Replacements in an antibody Fv directed at a glyoxalase-domain protein

The antibody covered a surface of strands, loops and an adjacent helix on a glyoxalase/fosfomycin resistance/dioxygenase domain-containing protein from Gammaproteobacteria. This surface combined a hydrophobic patch, an acidic stretch and a few basic side chains. All structures and binding effects described here were computed, not measured.

Target sequence: MQIKELRVFIPCDDFDVSLAFYKALGFEADEANADLAILIGGGSTFFLMRNAQHQSVKELSLQLVVADLDEALTTIAGIDEGNLKYTPITHEPWGRVIYLTGPSGELWHVTELQI

Starting Fv: VH: EVQLVQSGAEVKKPGESLKISCKGSGYTFTVYSIGWVRQMPGKGLEWMGIIYPDLSLIRYSPSFQGQVTISADKSITTAYLQWSSLKASDTAMYYCARSDERRIGALGYWGQGTLVTVSS VL: DIVMTQTPLSSPVTLGQPASISCRSSQSLLKSYGDEYLSWLQQRPGQPPRLLIYKVSNRASGVPDRFSGSGAGTDFTLKISRVEAEDVGVYYCMQRDQGLGTFGGGTKVEIK

This is the structural model for those sequences.
Amino acid sequence: MQIKELRVFIPCDDFDVSLAFYKALGFEADEANADLAILIGGGSTFFLMRNAQHQSVKELSLQLVVADLDEALTTIAGIDEGNLKYTPITHEPWGRVIYLTGPSGELWHVTELQI
Amino acid sequence: EVQLVQSGAEVKKPGESLKISCKGSGYTFTVYSIGWVRQMPGKGLEWMGIIYPDLSLIRYSPSFQGQVTISADKSITTAYLQWSSLKASDTAMYYCARSDERRIGALGYWGQGTLVTVSS
Amino acid sequence: DIVMTQTPLSSPVTLGQPASISCRSSQSLLKSYGDEYLSWLQQRPGQPPRLLIYKVSNRASGVPDRFSGSGAGTDFTLKISRVEAEDVGVYYCMQRDQGLGTFGGGTKVEIK
């Protein structure tokens, strides 16, 4: 098996809310149809889809590598309307991390790598 | 740099088949959609349809649904526009265009065009 | 289907003078997250279209600052502050929604 690429589909409880959240994080969104969008950032992509099959993403963890975690914290705090769940900057052996919970319960390790 | 290079001009008769191509280079072909745009002689631009190669998702504008086939071959980074039976009214310039990575709602990159002439 | 209505059809203009092109959509282009996917294209004679403006008012790379876009909702405008000889061509507005798009009918800009 020759692996060409790995792509992630994130089911959304509320598609429009998830779109707004990821747009605010700095992704561009290409809405392919009413039920599917391609999110583009830093040369990487992932997909948002309506959660028609009622899949849970609450145990899904993903890493979002950023250049400057202090800038990322400012961005995250700027979209916080009292419901956004995120940690302060935390030190890990591989870098600094903010643990950010997405609108459908997906967990992002927003990471400035120390390498 | 991003380039879209289209196949050359075609002269055809009504009823013949045709497949024209748009080869993308300088970017990850599967990440971005490719749209097809028609321009009849002396007329404006018309959206024909769009393909998202990685999703195998194809959408047609209503007036082109059933009239053409859009496809792609990811292994050679090429999108296609195809007619099974050409009509004289298919005489037009055909452009492929790609979305931009920061300007997703827009068509930032355009092929040079393929002139298709269908006459008896 | 979103219909894009463009006026004027033709805009003859004296060199160095401004030009203004209007584009009206049949429904609001505003997305729930605040973006409007309205762009302006230029097509010079014998050439493929070229992106000028995206998301209403953002100039594409290499586009001179004499081009500006404005508007919201259903009403949008492209302005050329001082028309130059190289600006001759046809200008199209375009909207994009859920993969597909529609074009305005085009406005021919020419030197009189």

Antibody residues are marked HC (heavy chain) or LC (light chain) and numbered sequentially along each chain; unmarked residues belong to the target. Initially, HC CDR2 covered the hydrophobic patch of Phe9, Leu36, Ile38 and Phe47, while LC CDR1 lay against the helix. Both chains met the acidic stretch from Glu28 to Glu31.

The first mutant, LC Q98Y, altered a CDR3 glutamine that rested against Asn33 and Ala34. It was predicted to bind far worse than the starting design, which was retained. No reliable pose emerged, but the rigid ring may have been too bulky for this site.

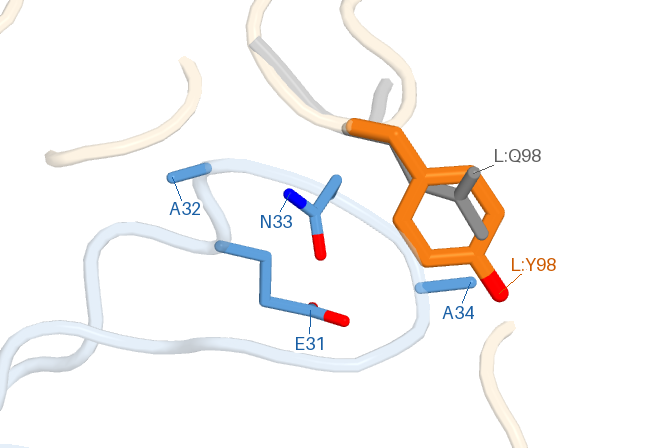
LC Q98Y is shown near target Asn33 and Ala34, with the old side chain gray, the new one orange and target residues blue. Dashes in these pictures mark polar contacts in a single prediction; the text follows the consensus of the predictions, so the two can differ.

HC V31I + Y52L + L55V spanned CDR1 and CDR2. HC Val31 had grazed Arg7, Ile38 and Thr45, HC Tyr52 had hydrogen-bonded to Asp30 while contacting Ala32 and Ile38, and HC Leu55 had covered the hydrophobic patch. Computed binding fell sharply, and the starting design stayed. The complex could not be modelled with confidence. Shrinking two packing residues plausibly left gaps, although no replacement was tested alone.

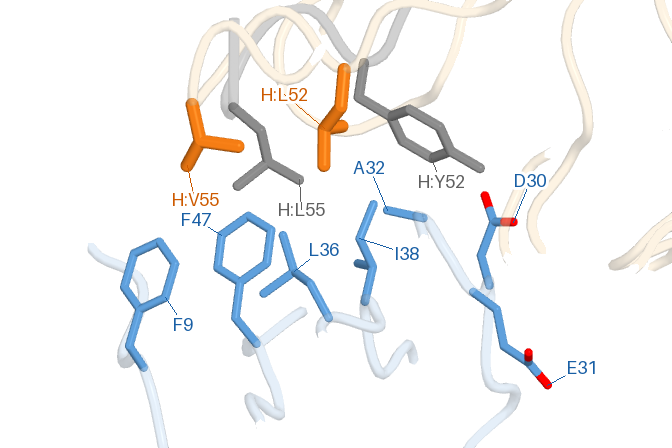
HC Y52L + L55V is shown with target Phe9, Asp30, Ala32, Leu36, Ile38 and Phe47.

In HC S33G + LC R96K, both positions faced Asp30, which the CDR1 serine had brushed and the CDR3 arginine had held in a salt bridge. The mutant was superior by the score and became the best design so far. LC Lys96 kept the bridge, HC Gly33 made no steady contact, and HC Ile104 lost its packing against Ala29. Smaller residues may have eased crowding around Asp30, but the credit could not be divided.

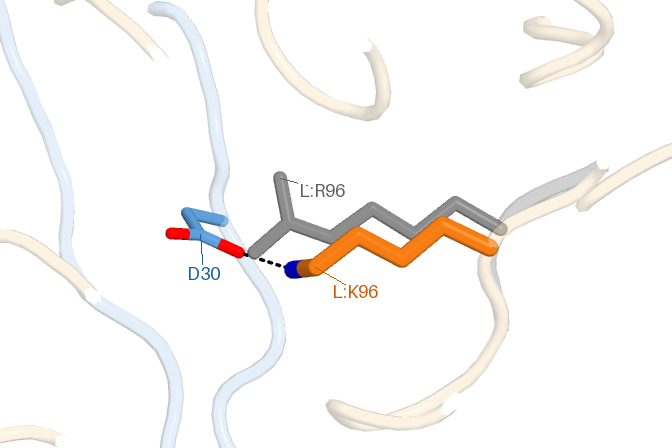
LC R96K appears beside target Asp30.

On that background, HC S99R + LC S32Q replaced serines that lightly touched Asp30 and Asp16, respectively. The modelled interaction became much weaker, and the pair was dropped. No dependable pose was obtained. Although arginine complements aspartate in charge, there may have been too little room for the longer side chains.

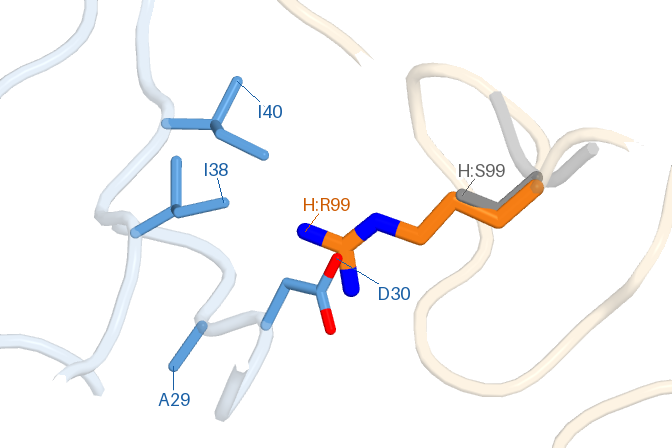
HC S99R is overlaid on the earlier design's pose, with target Ala29, Asp30, Ile38 and Ile40.

HC Y52F + LC Y33G + LC G99M changed three hydrogen-bonding residues. HC Tyr52 had bonded to Asp30, LC Tyr33 to Glu31, and LC Gly99 to Glu31 through their backbones; LC Tyr33 also lay across Leu19, Ala20 and Lys23. The combination was predicted to be very harmful and was discarded. It gave no trustworthy pose, leaving lost helix packing, missing hydroxyls and strain at the former glycine as possible causes.

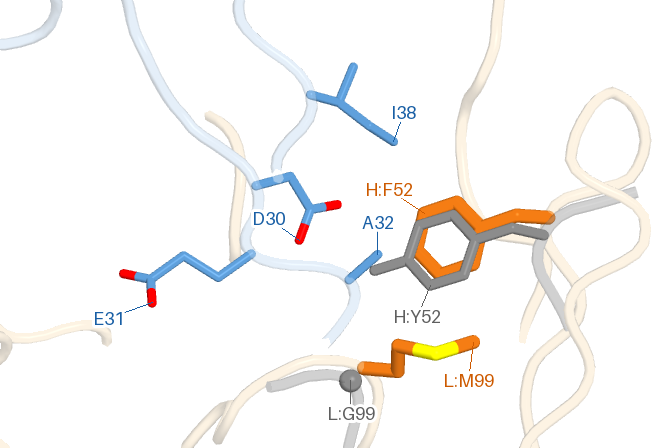
HC Y52F + LC G99M is drawn with target Asp30, Glu31, Ala32 and Ile38.

Next came HC F29Y + HC V31I + LC Y33N. HC Phe29, in CDR1, had no steady partner, HC Val31 skimmed Arg7 and Ile38, and LC Tyr33 joined the helix to Glu31. This mutant was far inferior by the score and was set aside. Its placement was uncertain. A small polar asparagine probably covered the helix poorly, though the HC replacements may have contributed.

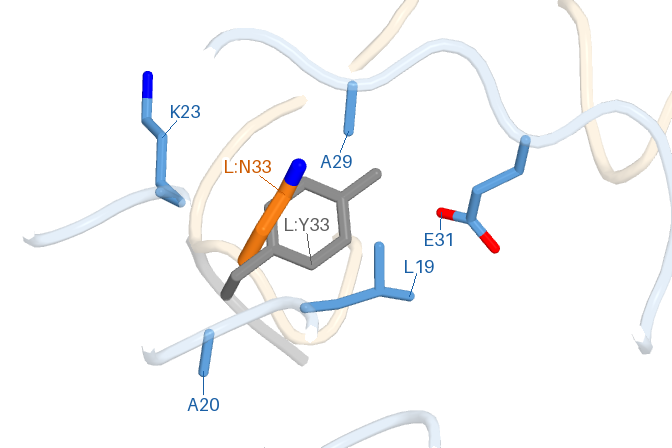
LC Y33N is shown with target Leu19, Ala20, Lys23, Ala29 and Glu31.

HC F29R + HC L55F + LC Y33F involved the same unengaged phenylalanine, the leucine on the hydrophobic patch and the tyrosine on the helix. Computed binding was about level, so the best design so far stood. HC Arg29 hydrogen-bonded to Thr45 and the Gly43 backbone, and both new phenylalanines kept their predecessors' packing partners. The bond from LC position 33 to Glu31 disappeared, as did HC Asp54 packing against Arg7. The LC ring thus seemed to matter more than its hydroxyl, unless the other replacements compensated.

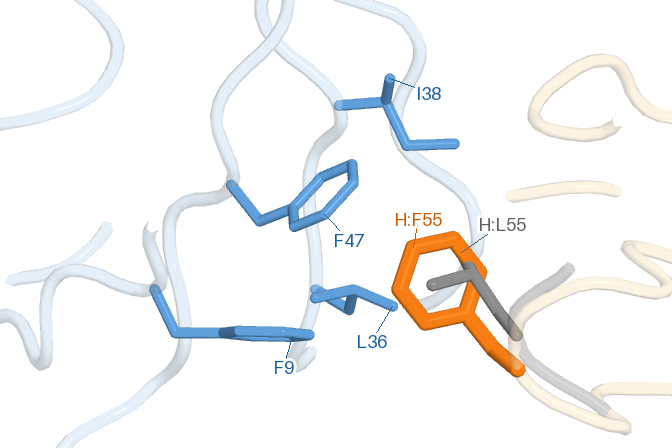
HC L55F appears among target Phe9, Leu36, Ile38 and Phe47.

LC Y37H exchanged a CDR1 tyrosine that hydrogen-bonded to the Ala29 backbone. It was predicted to be harmless but was not adopted. The shorter histidine scarcely reached Ala29, and the salt bridge from LC Lys31 to Glu31 was lost. New packing of LC Ser32 against Asp16 may have offset these losses.

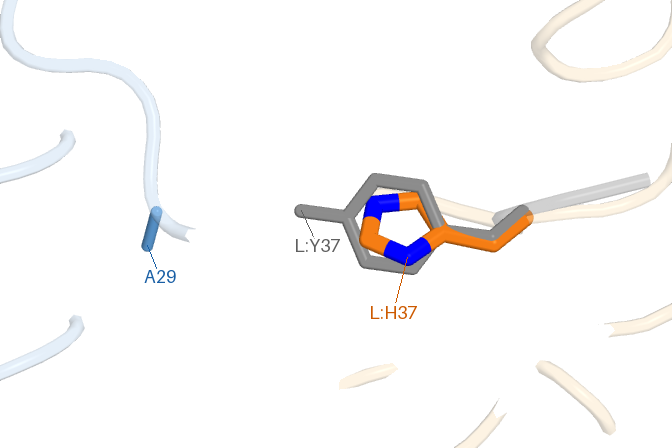
LC Y37H is drawn beside target Ala29.

HC L57V shortened a CDR2 side chain that lay against Ala32. The modelled interaction got stronger, and this mutant became the best design so far. Valine touched the same alanine, so the contacts did not explain the gain.

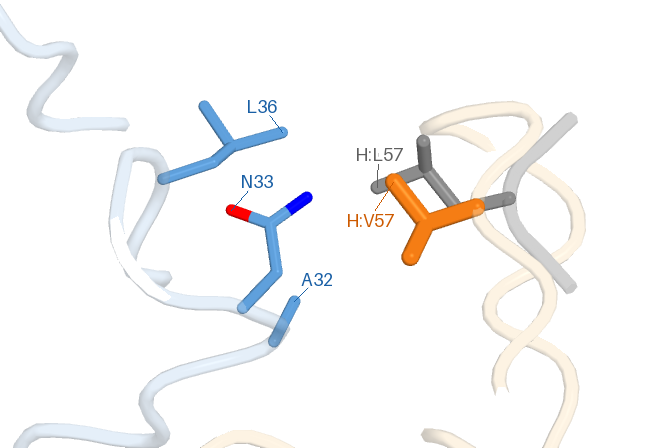
HC L57V is shown with target Ala32, Asn33 and Leu36.

HC F29Y + V57I + R103Y followed. HC Phe29 by then grazed Thr45, HC Val57 rested on Ala32, and HC Arg103 in CDR3 had no lasting contact. The mutant was predicted to bind better, and all three replacements were carried forward. HC Tyr29 brushed Glu5, HC Ile57 lightly met Ala32 and Asn33, and HC Tyr103 stayed unengaged. Nearby, HC Tyr32 gained packing against Ile40, suggesting an indirect benefit that could not be assigned to one replacement.

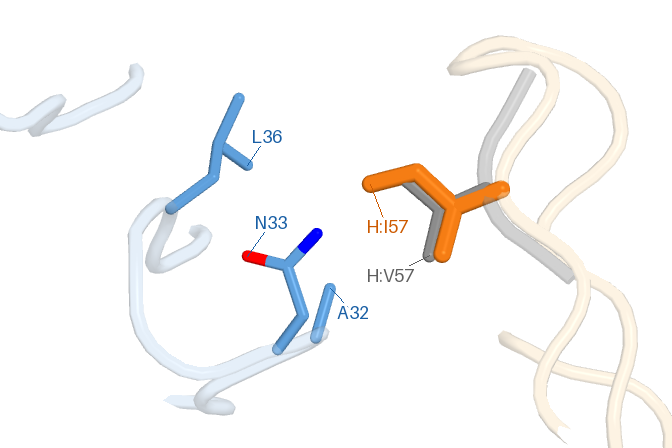
HC V57I appears with target Ala32, Asn33 and Leu36.

HC I104K placed a positive charge in CDR3, where isoleucine had leaned on Asp30. Computed binding went down, and isoleucine was kept. The lysine lay against Glu28 without forming a salt bridge. HC Ile57 and HC Arg59 gained contacts, but HC Tyr32 left Ile40, HC Leu55 left Leu36, and LC Gly99 lost its backbone bond to Glu31. The interface had apparently shifted to a poorer fit.

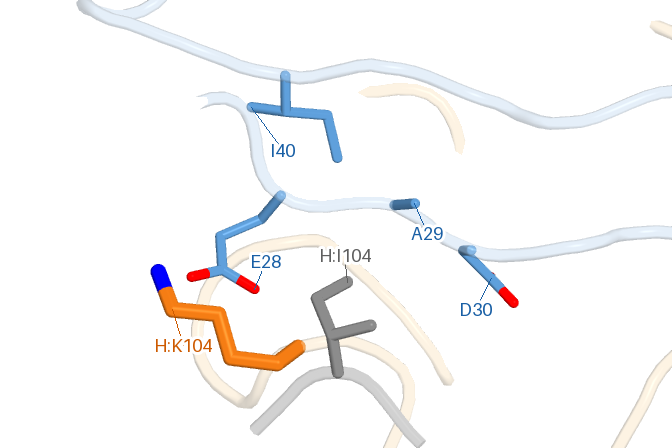
HC I104K is drawn with target Glu28, Ala29, Asp30 and Ile40.

HC R59P removed a CDR2 arginine in marginal contact with Ala32 and Asn33. The result was equivalent by the score and was not retained. Proline only grazed Ala32, while HC Ile57 settled against Ala32 and Asn33 and LC Gln98 hydrogen-bonded to Glu31. The arginine's charge appeared dispensable.

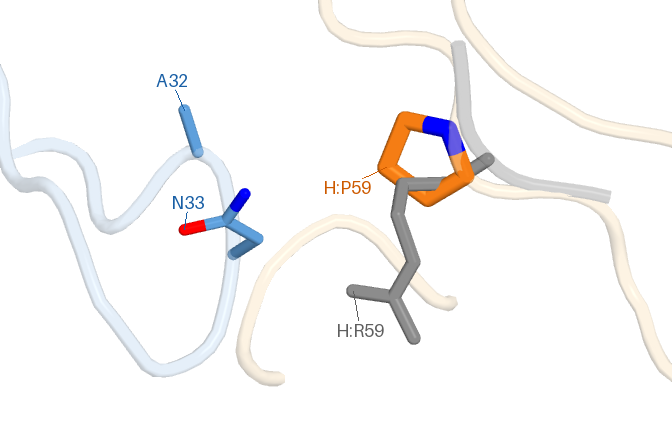
HC R59P is shown beside target Ala32 and Asn33.

LC K31D reversed the charge of a CDR1 lysine salt-bridged to Glu31. Predicted binding was far worse, and the lysine stayed. The aspartate paired with Lys23 but sat close to Glu31, while LC Tyr33 and LC Tyr37 lost their hydrogen bonds to Glu31 and Ala29, respectively. Repulsion and the disturbed loop probably outweighed the new contacts, which included a bond from LC Tyr37 to Lys23.

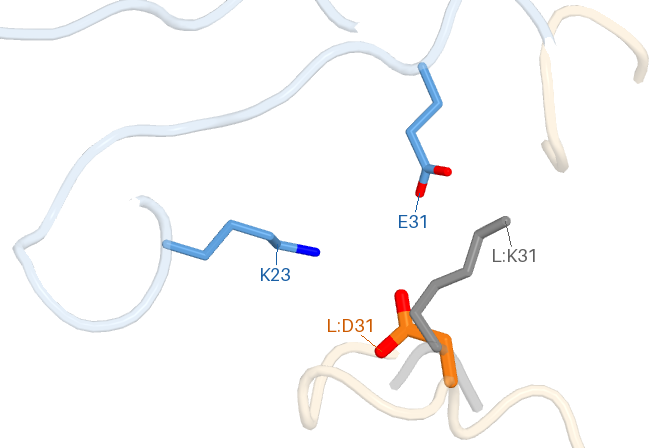
LC K31D appears with target Lys23 and Glu31.

In HC Y32L + HC I57L + LC D35A, the tyrosine had contacted Ile40, the isoleucine had skimmed Ala32 and Asn33, and the aspartate had paired with Lys23 near the like-charged Glu28. The modelled interaction was essentially unchanged, and none was kept. The leucines packed against Ile40 and Ala32, respectively, whereas the alanine had no steady partner. HC Tyr29 and HC Thr30 gained contacts as HC Leu55 lost Phe9 and LC Tyr37 lost its bond to Ala29. Gains and losses may have cancelled, particularly as the alanine removed both an attraction and a repulsion.

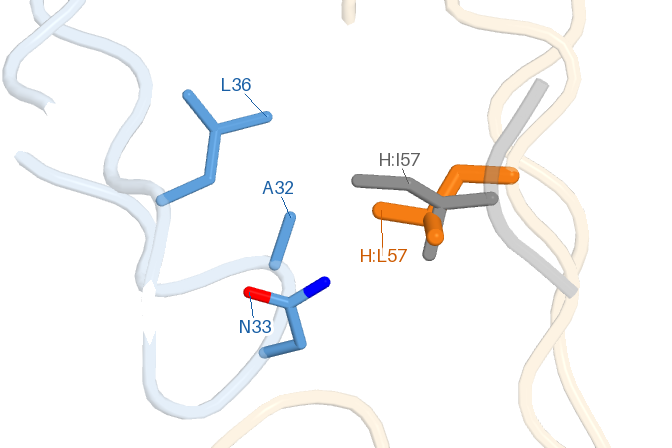
HC I57L is drawn with target Ala32, Asn33 and Leu36.

HC R59H again replaced the arginine bordering Ala32 and Asn33. Computed binding held steady, leaving the best design so far in place. Histidine hydrogen-bonded to the Ala32 backbone and HC Glu101 met Ile40, but HC Leu55 lost Phe9. As with proline, this position seemed to contribute little.

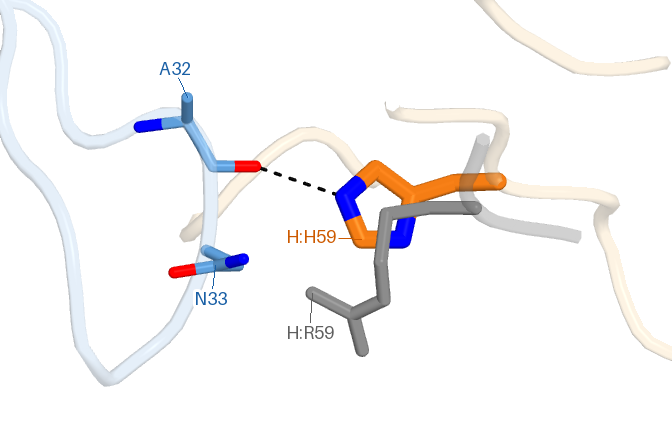
HC R59H is shown near target Ala32 and Asn33.

HC Y29D introduced an acid where tyrosine had brushed Glu5. It was predicted to be harmless, though not helpful, and tyrosine remained. Aspartate made only glancing contact with Glu5 and Arg7. HC Tyr52 lost its bond to Asp30, and HC Tyr32 and HC Ile104 lost packing, perhaps balanced by new packing from HC Glu101 and LC Gln98.

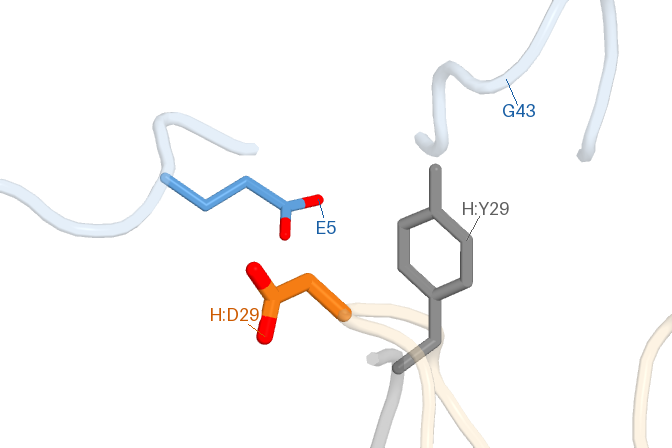
HC Y29D appears with target Glu5 and Gly43.

The best design overall differed from the start by HC F29Y + S33G + L57I + R103Y and LC R96K. It was predicted to bind far better than the starting Fv, with moderate confidence in the modelled interface.

Final Fv: VH: EVQLVQSGAEVKKPGESLKISCKGSGYTYTVYGIGWVRQMPGKGLEWMGIIYPDLSIIRYSPSFQGQVTISADKSITTAYLQWSSLKASDTAMYYCARSDERYIGALGYWGQGTLVTVSS VL: DIVMTQTPLSSPVTLGQPASISCRSSQSLLKSYGDEYLSWLQQRPGQPPRLLIYKVSNRASGVPDRFSGSGAGTDFTLKISRVEAEDVGVYYCMQKDQGLGTFGGGTKVEIK

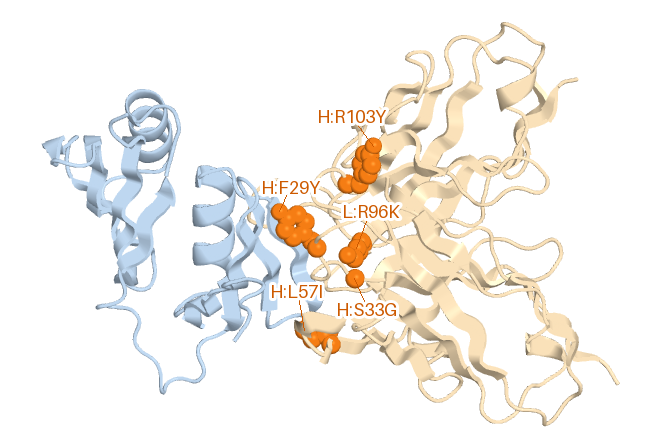
The final complex is shown with the target pale blue, the antibody pale orange and side chains differing from the start as orange spheres.

Overall, the predictions favored nonpolar packing combined with matched charges. The interface rested on a sizeable hydrophobic residue at HC 55 over the patch, HC Tyr52 across Asp30, Ala32 and Ile38, and an aromatic ring at LC 33 against the helix. LC lysines 31, 55 and 96 paired with Glu31, Glu28 and Asp30, respectively, and HC Asp54 with Arg7, although the LC 55 and HC 54 positions were never varied. Glycine at HC 33 was favored together with LC Lys96, and an aliphatic residue suited HC 57, while HC 29 and HC 59 tolerated diverse side chains. The predictions disfavored aspartate at LC 31, tyrosine at LC 98 and lysine at HC 104. On evidence from combined replacements only, they also argued against shrinking HC 52, HC 55 or LC 33, and against enlarging HC 99, LC 32 or LC 99.